# Design review: nanobody variants against archaeal ribosomal protein uL23

Target, the archaeal large ribosomal subunit protein uL23: MVLKHVLPSEKATLMIDAENKLPFVVDLRANRAEIKREVEIVFETPVKSVRTMISSKGKKKAIIEFEDEGKAKEVGTSLGIL

Starting nanobody (VHH): QVQLQESGGGLVQPGGSLRLSCAASGFTFGDSVLYWVRQAPEKGLEWVSTITGHRGRTYYKDSVKGRFTVSRDNAKNTLYLQMNSLKPEDAAQYYCAAIVIRGGFFFAYRGQGTQVTVSS

The two are predicted to dock like this:
Amino acid sequence: MVLKHVLPSEKATLMIDAENKLPFVVDLRANRAEIKREVEIVFETPVKSVRTMISSKGKKKAIIEFEDEGKAKEVGTSLGIL
Amino acid sequence: QVQLQESGGGLVQPGGSLRLSCAASGFTFGDSVLYWVRQAPEKGLEWVSTITGHRGRTYYKDSVKGRFTVSRDNAKNTLYLQMNSLKPEDAAQYYCAAIVIRGGFFFAYRGQGTQVTVSS
Repeated sequence: MVLKHVLPSEKATLMIDAENKLPFVVDLRANRAEIKREVEIVFETPVKSVRTMISSKGKKKAIIEFEDEGKAKEVGTSLGIL
Repeated sequence: QVQLQESGGGLVQPGGSLRLSCAASGFTFGDSVLYWVRQAPEKGLEWVSTITGHRGRTYYKDSVKGRFTVSRDNAKNTLYLQMNSLKPEDAAQYYCAAIVIRGGFFFAYRGQGTQVTVSS
């Protein structure tokens, strides 16, 4: 399992609304294919793209873009960040 | 508190069948992604099958496709693995596992396992 938690923030809310994207903290050793697969299984929806980055605190972040319109908002609501 | 308890393992001849069960408690079963992993001697943990919570979609490791069927009974909080046409390569300790989401956090739980032995 590579997903750790969702990242709640004002920036996350803007990504959800403007870009249909949702940020997560993921396992440091996770690659983009593993993250995409786990998100698609857990939320039962196709993922268009995954971007990863390492924060200044050494945590791995993943920005998930969903294929289906409005899906980031639906997922964010189910996770309690909206 | 989350509990997962596997049963149904045993000794079977090659080509035989077994049905594994996993009784679950302590979390919202119907919303959770459930999966089977196995561990053979000399091997690490190997993913076998997944069933999703929302739509109940199923996924299988290529080597078990067509032989194994994962299912769930949400009224009984039970996950199943029907294993047909068993091969010596399928012999392993089989574990039931769940991904549980709480407060935006993801938790993985795994049971103690049940042994499957395949011998002629």

The site on the target combined helix residues I41, V42, F43 and L79, strand residues K4, H5, V6 and F24, and loop residues M1, L3 and E44. In the starting model, the binder's CDR1 and CDR2 faced the target's I41 to E44 stretch, while CDR3 ran along its N-terminal segment. Numbering is sequential along each chain and follows no antibody scheme.

All structures and binding outcomes here were computed, and none was tested by experiment. Each step was made on the current lead and compared with it.

## 1. T52->S + G103->N

With T52->S + G103->N, the nanobody was predicted to bind better than the starting design. In CDR2, T52 had rested against target I41 and E44 and hydrogen-bonded to E44. Serine, which retains the hydroxyl but lacks the methyl, kept the E44 interactions and gave up I41, which binder Y59 now reached. In CDR3, N103 grazed target L79, where glycine had made no steady contact. Neither mutation could be credited alone, and both went forward in the current lead.

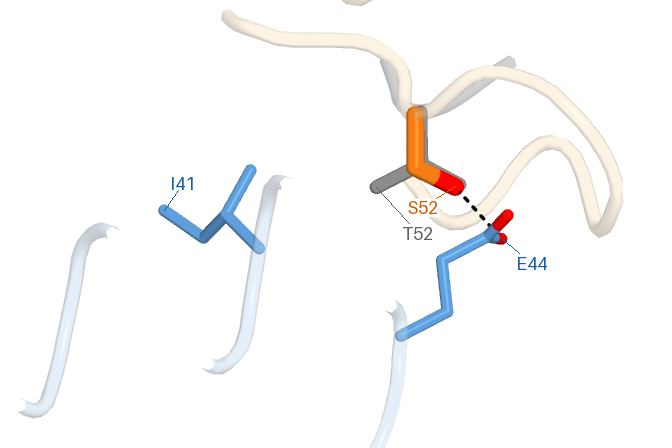
T52->S beside target I41 and E44, with the old side chain in gray, the new one in orange and target residues in blue. Here and below, any dashes link polar atoms that lie close in one sampled model; the text counts only contacts that most of the models share.

## 2. V33->I + F106->G

The pair V33->I + F106->G was predicted to bind far worse and was dropped. V33 in CDR1 had sat against target I41 and V42. F106 in CDR3 had nestled among target M1, L3, K4, H5, F24 and F43, with a backbone hydrogen bond to K4. Glycine removed the ring from that largely hydrophobic pocket, a plausible cost, but the variant could not be placed reliably and this step did not separate the two mutations.

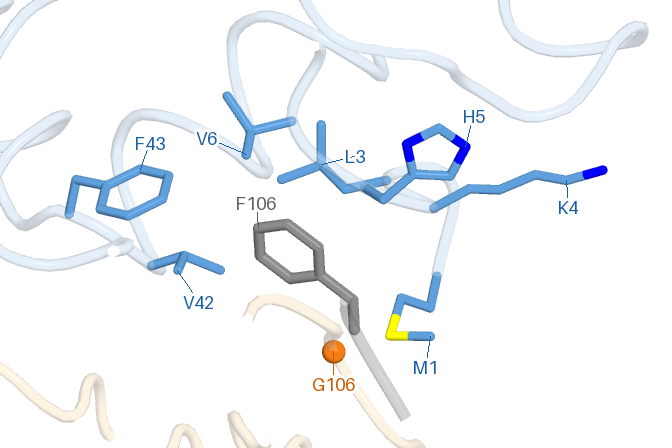
F106->G, laid onto the earlier design's pose, among target residues including M1, L3, H5 and F43.

## 3. F106->Q

On its own, F106->Q made predicted binding far worse. No dependable bound arrangement emerged, so changing this one position was enough to unsettle the model. Glutamine's flexible, polar amide was probably a poor substitute for a flat nonpolar ring beside target L3, F24 and F43. The current lead kept F106.

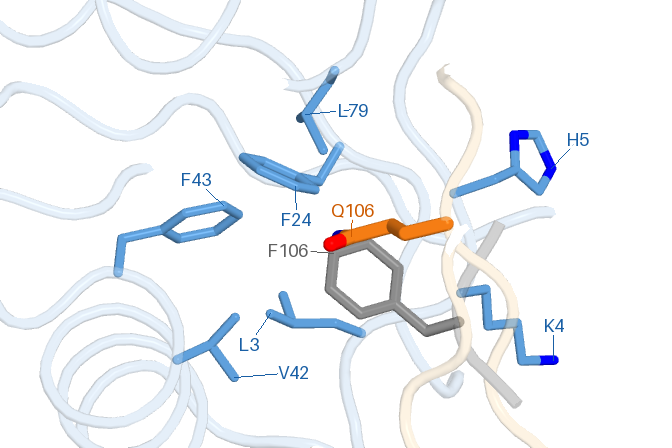
F106->Q with nearby target residues, including L3, F24 and F43.

## 4. V33->I

The single mutant V33->I was predicted to bind far worse. Isoleucine is only a methylene larger than valine, yet the binder no longer had a well-defined position on the target. Since both side chains are hydrophobic and beta-branched, the likeliest inference was a lack of room against target I41 and V42. Valine stayed.

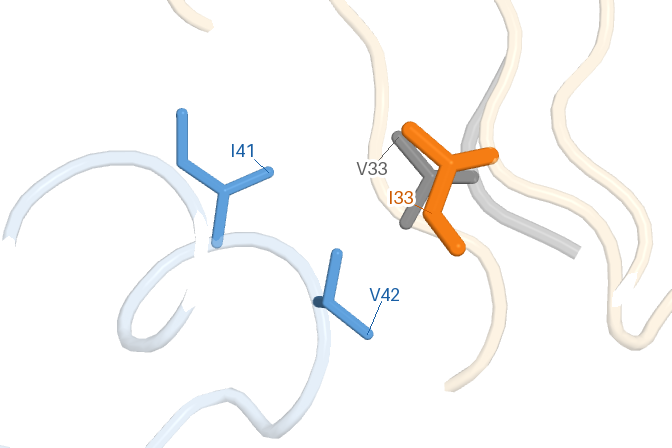
V33->I next to target I41 and V42.

## 5. V33->L + I99->L

Combining V33->L + I99->L gave a variant predicted to bind far worse, and it was set aside. In the current lead, V33 met target I41 and V42, and I99 in CDR3 lay against target M1. The leucines' contacts were too uncertain to read. The result fitted a size limit at position 33, although the altered branching at position 99 may also have contributed.

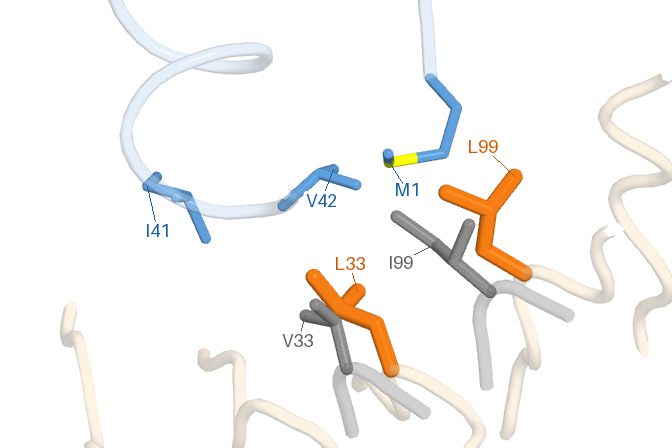
V33->L + I99->L with target M1, I41 and V42.

## 6. R55->K + F106->D

Predicted binding was far worse after R55->K + F106->D, and neither mutation was kept. R55 in CDR2 had leaned on target E44 and hydrogen-bonded to it through the backbone, roles that lysine could in principle preserve. Aspartate at 106 was the stronger suspect, because burying a charge among nonpolar residues is costly. There was no trustworthy model of the complex to confirm this.

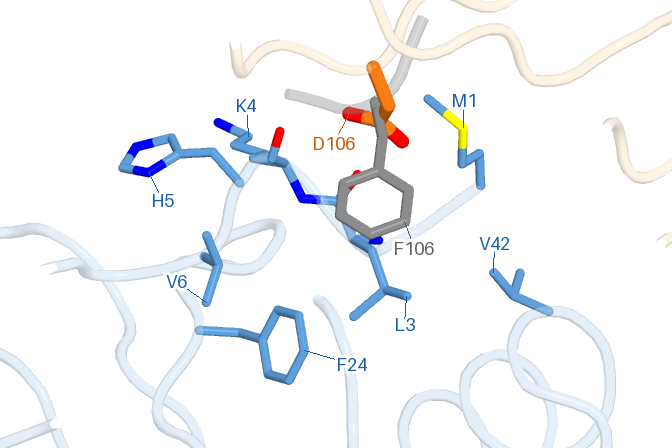
F106->D, superimposed on the earlier design's pose, near target residues including L3, K4, H5 and F24.

## 7. H54->N

The H54->N variant was predicted to bind about as well as the current lead. Histidine and asparagine at this CDR2 position both made a backbone hydrogen bond to target E44. That bond needs no particular side chain, which probably explained the tolerance. With nothing gained, H54 remained.

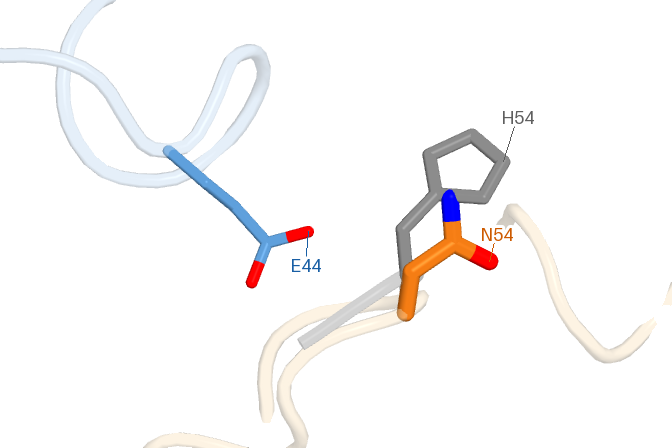
H54->N beside target E44.

## 8. R55->N + F106->A

The variant carrying R55->N + F106->A was predicted to bind far worse. It found no convincing seat on the target. Asparagine removed a positive charge beside target E44, and alanine left only a methyl where the ring had reached target F24 and F43. Given step 3, losing the ring was probably sufficient, so the effect of N55 stayed unknown. The current lead was unchanged.

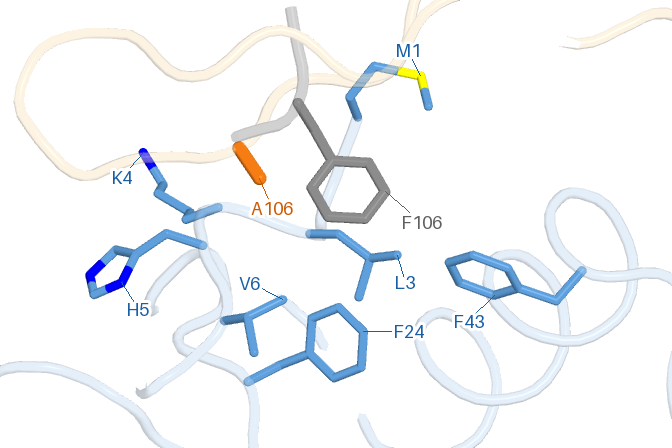
F106->A among target residues including M1, L3, F24 and F43.

## 9. G30->S + F105->Y

Together, G30->S + F105->Y produced a design predicted to bind better, which became the current lead. Position 30 in CDR1 had no steady target contact before or after. In CDR3, Y105 lay against target H5 as phenylalanine had, and binder I101 gained a contact with target F43. Tyrosine preserves the ring and adds a hydroxyl, which might suit the polar neighbor, but an indirect effect of S30 on its loop could not be excluded.

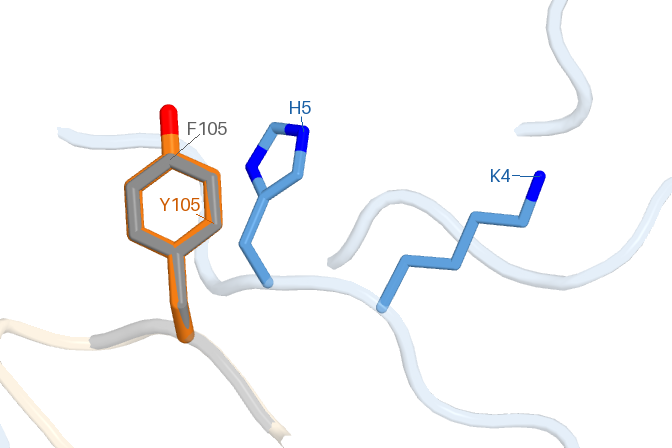
F105->Y alongside target K4 and H5.

## 10. G53->A

The G53->A mutant was predicted to bind better and took over as the current lead. Both glycine and alanine only brushed target E44, and the contact between binder I101 and target F43 disappeared, so the contacts did not explain the gain. Alanine restricts backbone freedom and may have steadied the CDR2 loop around target E44.

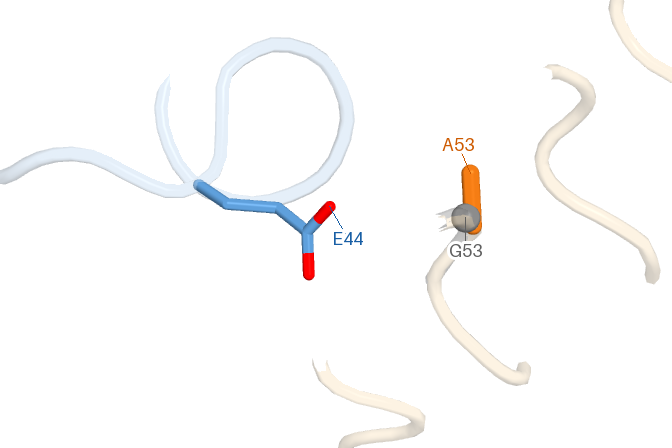
G53->A near target E44.

## 11. Y105->D + F106->Y

With Y105->D + F106->Y, the binder was predicted to bind far worse, so both mutations were discarded. Its placement on the target became unreliable. Aspartate took away the ring that had met target H5, while tyrosine added a hydroxyl to the ring that had sat among target L3, F24 and F43. Either could have been responsible, so tyrosine at 106 was suspect without being ruled out.

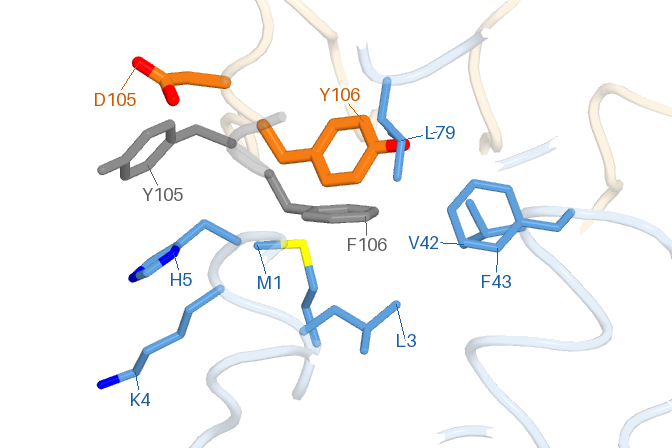
Y105->D + F106->Y, overlaid on the earlier design's pose, with target residues including L3, K4, H5 and F43.

## 12. A53->I + A108->S

A53->I + A108->S led to far worse predicted binding and was not carried forward. I53 made a backbone hydrogen bond to target E44, which alanine had only skimmed, and S108 in CDR3 kept the contact with target M1. Binder G104 also gained a backbone bond with target L79. However, binder V33 lost target I41, and binder R55 no longer rested against E44. Bulky isoleucine may have shifted the neighboring loops, or polar serine may have suited the methionine poorly.

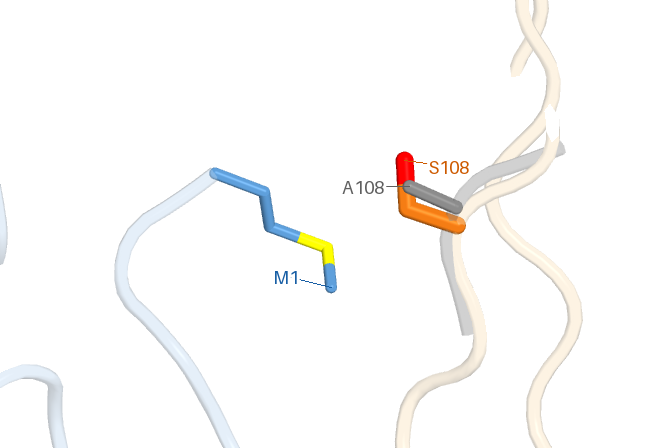
A108->S next to target M1.

## 13. R55->Y + G56->N

The CDR2 pair R55->Y + G56->N was predicted to bind worse, leaving the current lead in place. Y55 preserved arginine's backbone bond and packing with target E44, and N56 stayed at the fringe of E44, as glycine had. The backbone bond between binder G104 and target L79 appeared again. These contacts did not account for the decline. Losing the positive charge near the glutamate, or glycine's flexibility at 56, were possible causes.

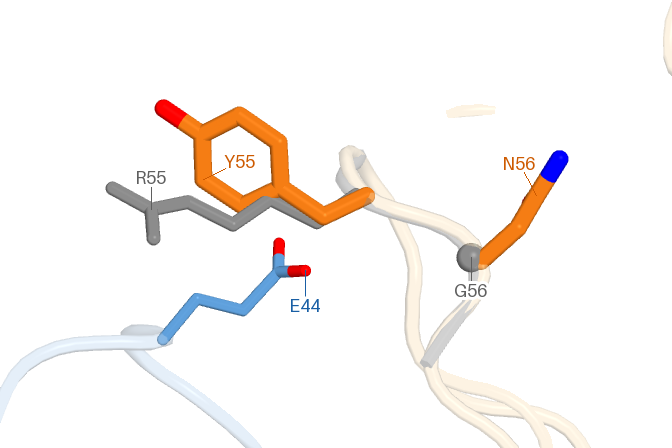
R55->Y + G56->N beside target E44.

## 14. S52->T + H54->K

Predicted binding was essentially unchanged by S52->T + H54->K, and the current lead was retained. Threonine kept the interactions with target E44 and regained target I41, while binder Y59 lost I41, reversing the exchange of step 1. K54 made the same backbone bond to E44 as histidine. Either small hydroxyl residue therefore seemed workable at 52, although offsetting effects of the two mutations remained possible.

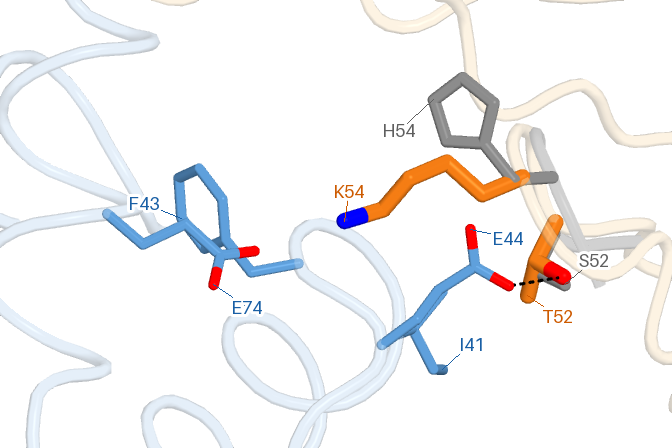
S52->T + H54->K with target I41, F43, E44 and E74.

## 15. F106->M

The F106->M variant was predicted to bind far worse and was rejected. The model could not settle on a binding position for it. Methionine is hydrophobic and fairly large, so nonpolar character alone appeared insufficient. The pocket by target L3, F24 and F43 probably favored the flat, rigid shape of phenylalanine.

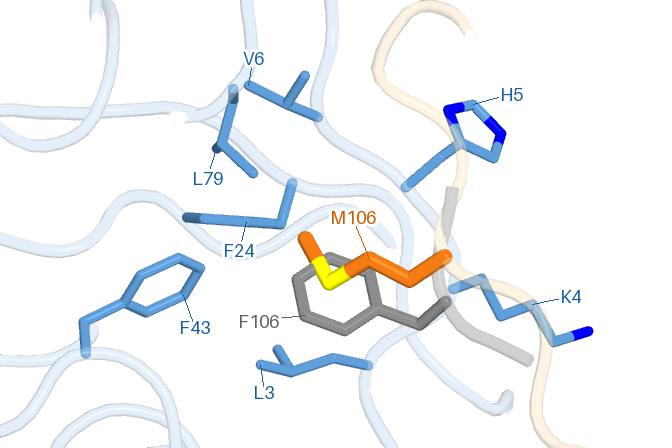
F106->M among target residues including L3, F24, F43 and L79.

## 16. F106->E

After F106->E, predicted binding was far worse, and F106 stayed. The variant's contacts could not be assigned with confidence. Although target K4 might seem a partner for an acid, its hydrogen bond with F106 had run between backbones, and a glutamate side chain would probably have faced the pocket's nonpolar lining.

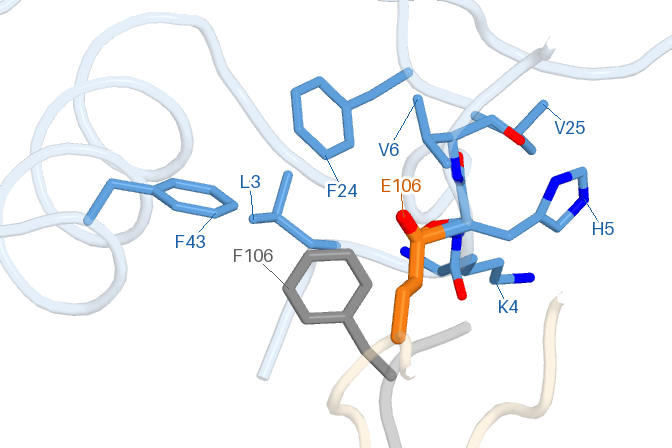
F106->E near target residues including K4, H5, F24 and F43.

## The final design

The best design overall came from step 10: QVQLQESGGGLVQPGGSLRLSCAASGFTFSDSVLYWVRQAPEKGLEWVSTISAHRGRTYYKDSVKGRFTVSRDNAKNTLYLQMNSLKPEDAAQYYCAAIVIRNGYFFAYRGQGTQVTVSS

It carried G30->S + T52->S + G53->A + G103->N + F105->Y. It was predicted to bind far better than the starting design, and its interface was modelled with confidence.

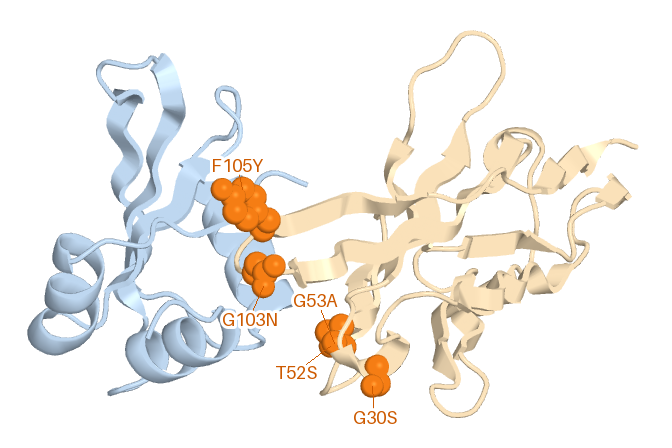
The whole final complex, with the target in pale blue, the binder in pale orange and the side chains that differ from the start as orange spheres.

## What this target wants from a binder

Above all, the predictions favored phenylalanine at binder position 106, set among target M1, L3, K4, H5, F24 and F43. Glutamine, methionine and glutamate were each predicted to bind far worse alone, as were glycine, alanine, aspartate and tyrosine in paired mutations. Around this anchor, CDR3 paired its backbone with the target strand, F106 with target K4 and G104 with target V6. The favored designs also had an aromatic residue at 105 against target H5, nonpolar I99 and A108 against target M1, and I101 against target L79, though none of these was varied alone.

Against target I41 and V42, the predictions favored valine at binder position 33, with binder Y59 also covering I41. Around target E44, they favored serine or threonine at 52, alanine at 53, and keeping R55 and G56. Position 54 bonded through its backbone and appeared to accept histidine, asparagine or lysine. S30 and N103 arrived in improved pairs, but their own value was unresolved.

The predictions argued most clearly against replacing F106 or enlarging V33. On the weaker evidence of paired mutations, they also discouraged bulk at 53, an acid at 105 and a polar residue at 108. Extra hydrogen bonds were no guarantee of better predicted binding, since steps 12 and 13 added them and still fell behind.